User: The target is an AP2 domain-containing protein from an unclassified Sarcina, possibly just one domain of it: MTAKELQKYFKDHLVPSRLYNMKGGHHKNRICLGWDKNRQEWEVYYSEGKAKIGLMQFDNESEACQRMKEEVSTVMELIYGLKIVS

The starting binder is a nanobody: QVQLAETGGGLVQPGGARTLSCAASESVSYFYRLGWYRQAPGKPRELVAEIFFVGFKRYGDSLKGRFTISRDNAANTVNLQMNNLAPEDTALYYCNAARYKGGKWYDYWGQGTQVTVSS

In silico complex, binder last:
């Protein structure tokens, strides 16, 4: 699974765009998927301004995307009571 | 490895308040989930409170809104504010943290701090 495919998946399942970001960086309160050029690794984290909370690091895009999908799905279930099916 | 150290336990009179703190050997912002559990003698360990990396908080069913968990990134602690304490809150309170690293989940526990509410 690529980041492009994952973004389409979130859009197709009507996941609120305010919950996630697919381009890394710093955001006001989003679950983020990013690439760290210096460490040559993928990242999944919660962004609170400049802070990366709960940073998870991956060697490949597919593992990072799978984790990102799982974390967003968990928030959808816990907060909205909505199950996202693959 | 990650070490967790609880402080703030001790004797408390009924109706009293107390704050437990858990210090981590790594930044508390690094963990996917941080939480507090408790165990009274002869009873199973139970969830008291947890905070997820996204800021979502979950509490044990029996606490009736008397307890509050918070993450303090500046102090590098996760804290449990306990109000209106009663003898049934007497227990050993454990800090717990979960982390994802190298394709695996890691679960860490502190040694616990005793809270005793005198009857």
């Amino acid at each position: 699974m690529t980041a492009k495919e994952l973004q389409k998946y979130f859009k197709d399942h009507l996941v609120p765009s305010r919950l996630y970001n697919m381009k890394g960086g710093h955001h006001k309160n989003r679950i983020c998927l990013g690439w760290d050029k210096n460490r040559q690794e993928w990242e999944v984290y919660y962004s609170e301004g400049k802070a990366k909370i709960g940073l998870m690091q991956f060697d490949n895009e597919s593992e990072a995307c799978q984790r990102m999908k799982e974390e967003v799905s968990t928030v959808m279930e816990l907060i909205y009571g909505l199950k996202i099916v693959s | 490895q990650v070490q967790l150290a609880e402080t703030g336990g001790g004797l408390v009179q009924p109706g009293g308040a107390r704050t437990l703190s858990c210090a981590a050997s790594e930044s508390v912002s690094y963990f996917y989930r941080l939480g507090w559990y408790r165990q009274a003698p002869g009873k199973p360990r139970e969830l008291v409170a947890e905070i997820f990396f996204v800021g979502f908080k979950r509490y044990g069913d029996s606490l009736k809104g008397r307890f509050t968990i918070s993450r303090d990134n500046a102090a590098n602690t996760v804290n449990l504010q306990m109000n209106n304490l009663a003898p049934e809150d007497t227990a050993l309170y454990y800090c717990n943290a979960a982390r994802y690293k190298g394709g695996k989940w890691y679960d860490y526990w502190g040694q616990g701090t005793q809270v005793t509410v005198s009857s």

Where do they meet?

Model: The site spans the target's strands (including I31, Y46, E48 and M56 to F58), a loop at G54 and L55, and helical residues from R67 to I79. Numbering is sequential along each chain, without an antibody scheme. All structures and outcomes here are computed, and none is backed by experiment. Each round mutates the template, the best nanobody so far.

User: What does Y to W at position 100 do? This CDR3 tyrosine rests against the target's M56 and F58.

Model: The modelled interaction gets stronger, and W100 enters the template. Tryptophan keeps both contacts and adds a hydrogen bond to the target's Q57 backbone. That bond and the broader ring probably help.

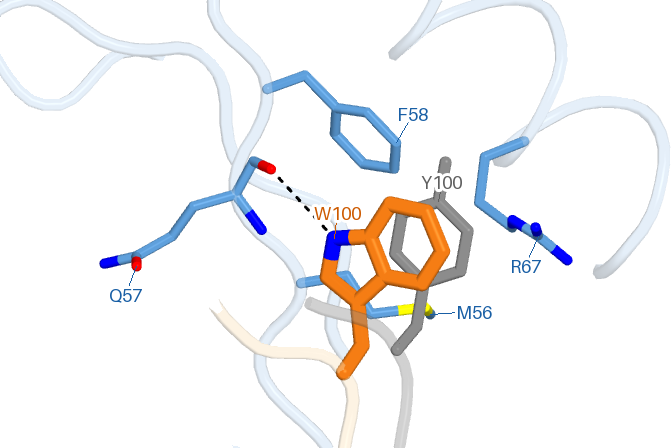
Y to W at position 100 beside the target's M56, Q57, F58 and R67, with the old side chain gray, the new one orange and target residues blue. These views use one predicted model apiece and draw its polar contacts as dashes; the discussion ignores those that don't recur across predictions.

User: And F to L at position 31, in CDR1? The phenylalanine only grazes the target's G54.

Model: Predicted binding is reduced, so F31 stays. Leucine grazes the same residue, leaving the drop unexplained by contacts.

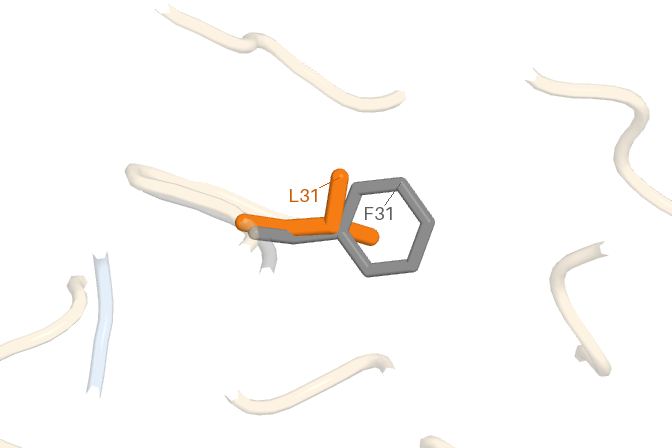
F to L at position 31, with no target residue near enough to draw.

User: Suppose F to M at position 31 comes with W to Y at position 100, replacing the ring that meets the target's M56, Q57 and F58?

Model: Predicted binding is about the same, and the template stands. Methionine skims the target's G54, as phenylalanine does, while tyrosine loses the Q57 hydrogen bond. Methionine might offset that loss, but the contacts don't show how.

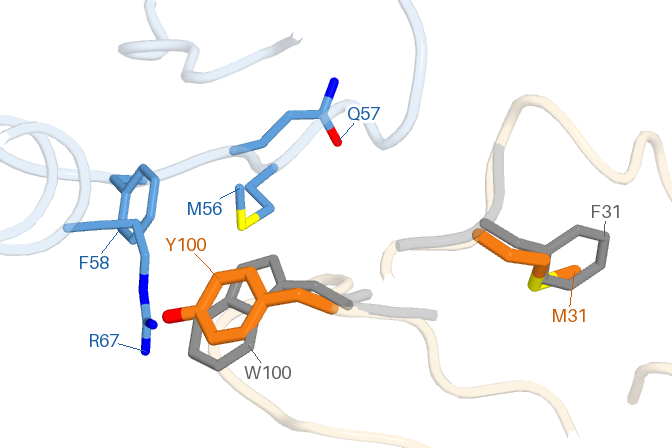
W to Y at position 100 and F to M at position 31, with the target's M56, Q57, F58 and R67.

User: What about V to T at position 54? This CDR2 valine touches the target's I31, Y46 and V75.

Model: Predicted binding is improved, and T54 is carried forward. Threonine stays against the target's I31 and Y46 but lets go of V75. Its valine-like shape may preserve the fit while its hydroxyl suits a partly exposed spot, though no new hydrogen bond appears.

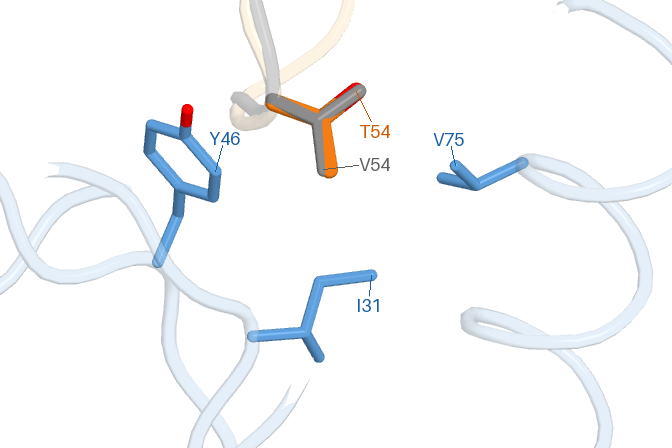
V to T at position 54, near the target's I31, Y46 and V75.

User: Next is Y to H at position 32. This CDR1 tyrosine lies against the target's M56 and E71, hydrogen bonding to the latter.

Model: The modelled interaction gets weaker, so Y32 remains. Histidine keeps those contacts, but the binder's framework R71 loses its salt bridge to the target's E48, and packing changes around the target's L78 and M56. Perhaps the shorter side chain shifts the nanobody to reach its partner.

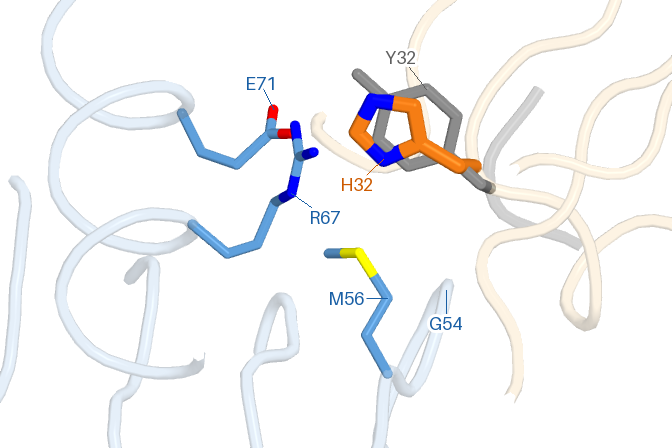
Y to H at position 32, with the target's G54, M56, R67 and E71.

User: How does F to Y at position 56 fare? That CDR2 ring leans on the target's L78 and I79.

Model: Predicted binding is essentially unchanged, and the template keeps F56. Tyrosine covers the same hydrophobic pair, so its hydroxyl seems to add little.

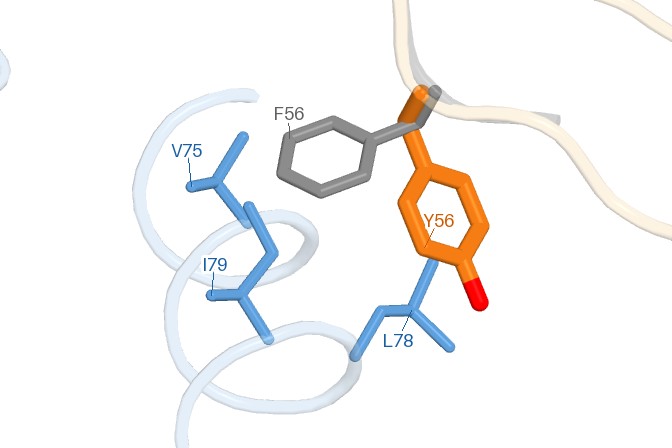
F to Y at position 56, beside the target's V75, L78 and I79.

User: Now take S to K at position 29, F to I at position 53 and T to D at position 54. The serine's backbone bonds to the target's G54 backbone. The phenylalanine nestles among the target's Y45, Y46, I53, G54, M56 and E71, and the threonine meets I31 and Y46.

Model: Predicted binding is sharply reduced, and all three are discarded. The variant has no reliable modelled placement. Removing a central ring and putting charge beside hydrophobic residues are plausible causes, but these mutations aren't separated.

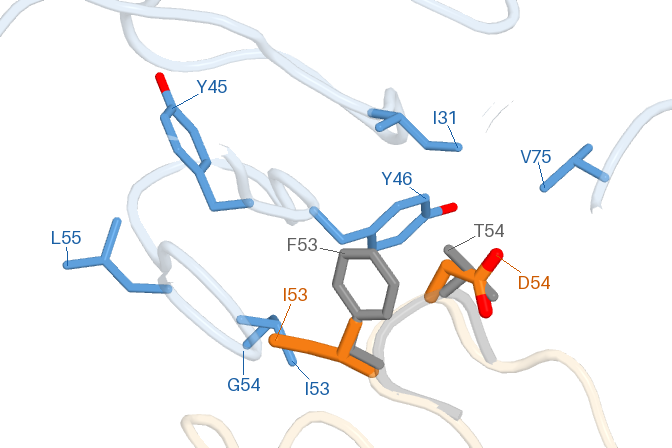
F to I at position 53 and T to D at position 54, laid onto the earlier pose near the target's I31, Y45, Y46 and V75.

User: What happens with W to G at position 100, where tryptophan contacts the target's M56, Q57 and F58?

Model: The modelled interaction gets much weaker, so W100 is retained. Glycine only brushes the target's L55 to Q57. The binder's G103 gains a backbone bond to Q57, but its Y32 leaves the target's E71. Losing the side chain probably removes an anchor and loosens CDR3.

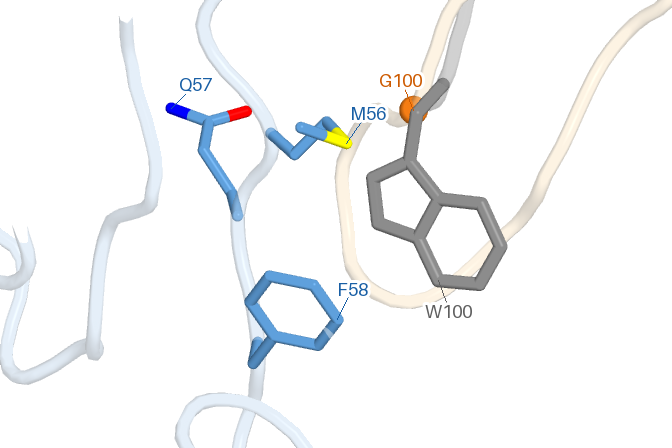
W to G at position 100, with the target's M56, Q57 and F58.

User: And Y to N at position 30, a CDR1 residue in slight contact with the target's G54 and L55?

Model: This round improves predicted binding, and N30 joins the template. Asparagine only skims the target's G54, and the binder's W105 eases off the target's M56. Neither observation explains the gain.

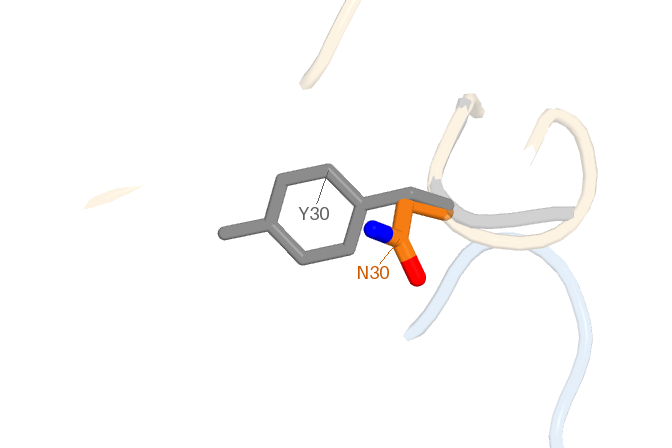
Y to N at position 30, with no target residue near enough to draw.

User: Consider F to W at position 53, F to Y at position 56 and K to G at position 101. The first ring sits amid the target's Y45, Y46 and their neighbours, the second meets L78 and I79, and the lysine has no lasting contact.

Model: Predicted binding falls steeply, with no trustworthy arrangement of the complex, so the template stands. The binder's Y56 is tolerated alone, which points toward tryptophan crowding its pocket, glycine loosening CDR3, or both.

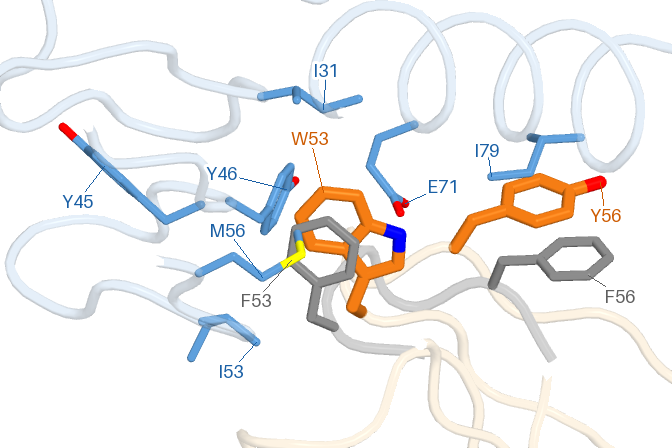
F to W at position 53 and F to Y at position 56, with the target's Y45, Y46, M56 and I79.

User: What of S to T at position 29 with W to F at position 105? Serine makes that backbone bond to the target's G54, and the CDR3 tryptophan lightly touches M56 and R67.

Model: Together they strengthen the modelled interaction, and both are kept. Threonine retains the bond and also contacts the target's I53, plausibly through its extra methyl. Phenylalanine settles against the target's M56 and R67. Either mutation could account for the gain.

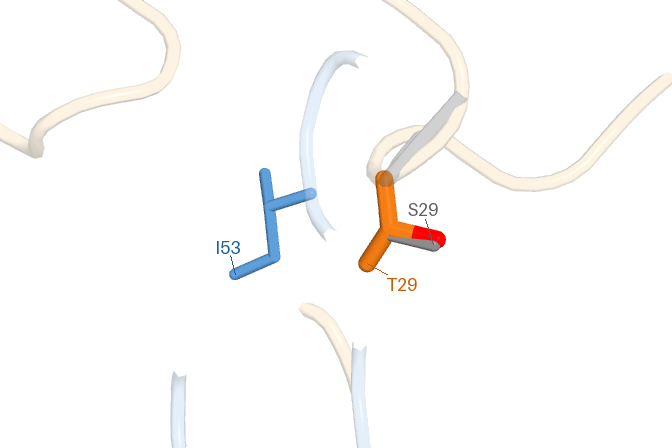
S to T at position 29, beside the target's I53.

User: How about F to L at position 52, a CDR2 residue with no consistent target contact?

Model: Predicted binding is reduced, so F52 stays in this round. Leucine brushes the target's T74 and L78. Elsewhere, CDR3 rearranges its bonds to the target's Q57, and the binder's Y32 loses its hydrogen bond to the target's E71, suggesting an indirect cost.

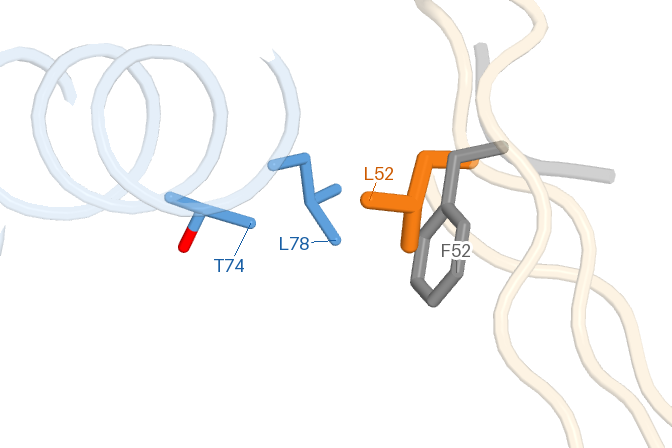
F to L at position 52, near the target's T74 and L78.

User: What if F to L at position 52 accompanies R to I at position 58 and A to R at position 98? Of the old residues, only the arginine reaches the target, grazing L78.

Model: The modelled interaction gets stronger, and the template takes all three. Leucine skims the target's L78, the other two make no lasting contact, and the binder's T54 now meets the target's V75. Since leucine alone is unfavorable, one or both companions presumably matter, perhaps by adjusting the loops.

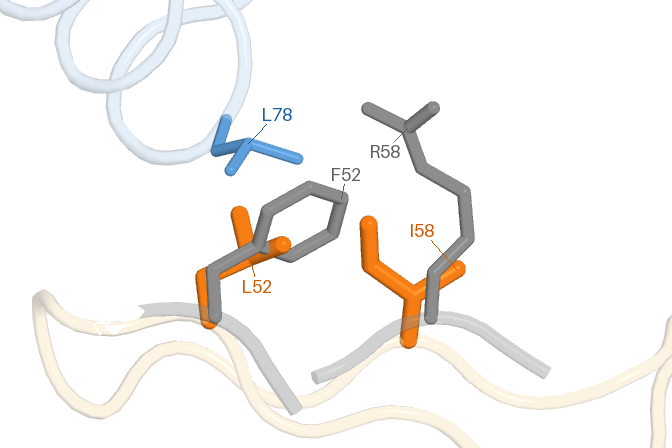
F to L at position 52 and R to I at position 58, with the target's L78.

User: What follows from W to L at position 100, given tryptophan's packing against the target's M56 and F58 and its bond to Q57?

Model: Predicted binding drops, leaving W100 in place. Leucine still meets the target's M56 and F58 and bonds to Q57 backbone to backbone. However, the binder's Y32 and R71 lose the target's E71 and E48, respectively. A large ring may hold the nanobody at a better angle.

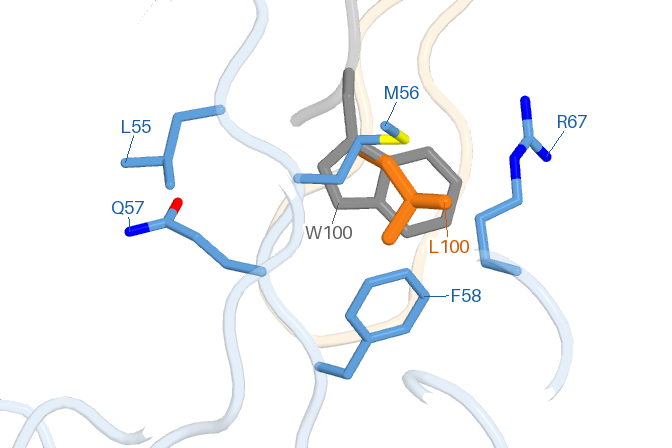
W to L at position 100, with the target's M56, Q57, F58 and R67.

User: And F to V at position 105, whose ring lies against the target's M56 and R67?

Model: The result is a weaker modelled interaction, and F105 is retained. Valine loses steady contact, probably because it is too short. The binder's R33 gains a salt bridge to the target's E71, but the binder's Y32 and R71 again lose their partners.

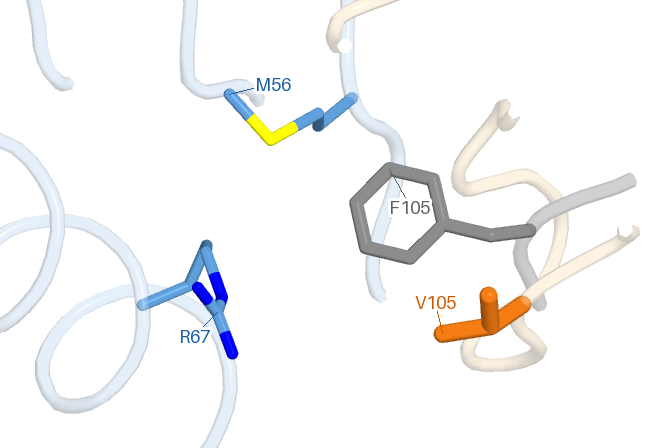
F to V at position 105, beside the target's M56 and R67.

User: Take N to L at position 30, F to L at position 53 and T to N at position 54. The asparagine grazes the target's G54, the phenylalanine fills the pocket by Y45 and Y46, and the threonine touches I31, Y46 and V75.

Model: Predicted binding is reduced, and none is adopted. The binder's L30 still grazes G54, its L53 trades the target's I53 for I31, and its N54 loses V75. The binder's R33 displaces Y32 at the target's E71 but approaches the like-charged R67. Poorer pocket filling could contribute, though no mutation is isolated.

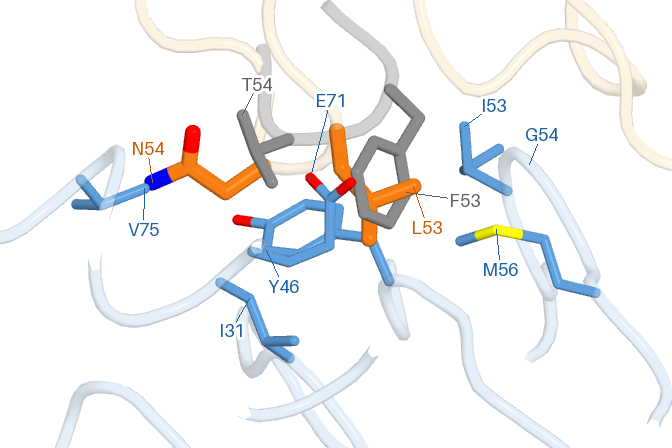
F to L at position 53 and T to N at position 54, with the target's I31, Y46, I53 and V75.

User: What does N to F at position 30 do, where asparagine just skims the target's G54?

Model: Predicted binding hardly moves, so N30 stays. Phenylalanine makes the same slight contact. Its tolerance suggests that ring size alone doesn't explain asparagine's advantage over tyrosine.

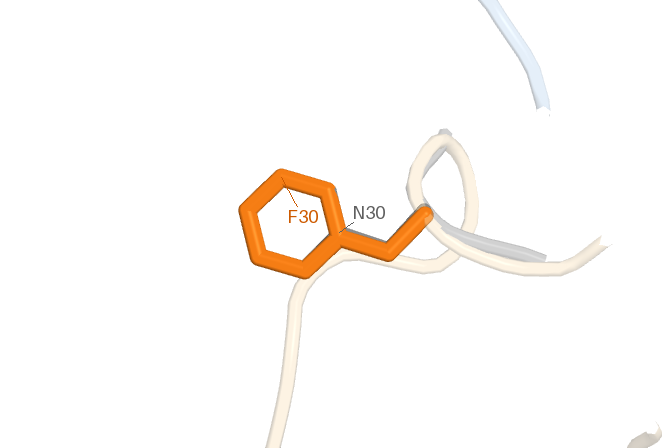
N to F at position 30, with no target residue near enough to draw.

User: Which design is best overall?

Model: The template carrying T29, N30, L52, T54, I58, R98, W100 and F105 has a confidently modelled interface and far better predicted binding than the start: QVQLAETGGGLVQPGGARTLSCAASESVTNFYRLGWYRQAPGKPRELVAEILFTGFKIYGDSLKGRFTISRDNAANTVNLQMNNLAPEDTALYYCNARRWKGGKFYDYWGQGTQVTVSS

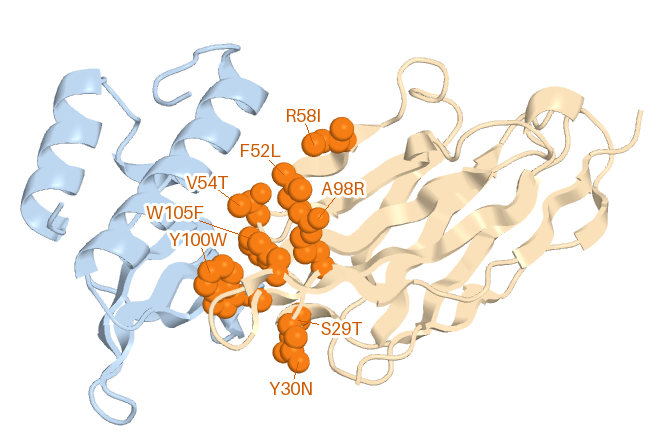
The final complex, with the target pale blue, the binder pale orange and side chains that differ from the start as orange spheres.

User: So what does this target want from a binder?

Model: The predictions favor aromatic packing framed by polar bonds. In CDR3, they prefer tryptophan at position 100, covering the target's M56 and F58 and bonding to Q57, and phenylalanine at 105 against M56 and R67. In CDR2, they favor phenylalanine at 53 by the target's Y45 and Y46, although it is only varied in combinations. Small, uncharged threonine suits 54, and phenylalanine or tyrosine at 56 covers the target's L78 and I79.

The favored polar links join the binder's Y32 to the target's E71, its T29 backbone to the target's G54, and its framework R71 and N73 to the target's E48.

The predictions disfavor glycine or leucine at 100, valine at 105, histidine at 32, and leucine at 31 or on its own at 52. Combinations that replace F53 or put charge at 54 also warrant caution.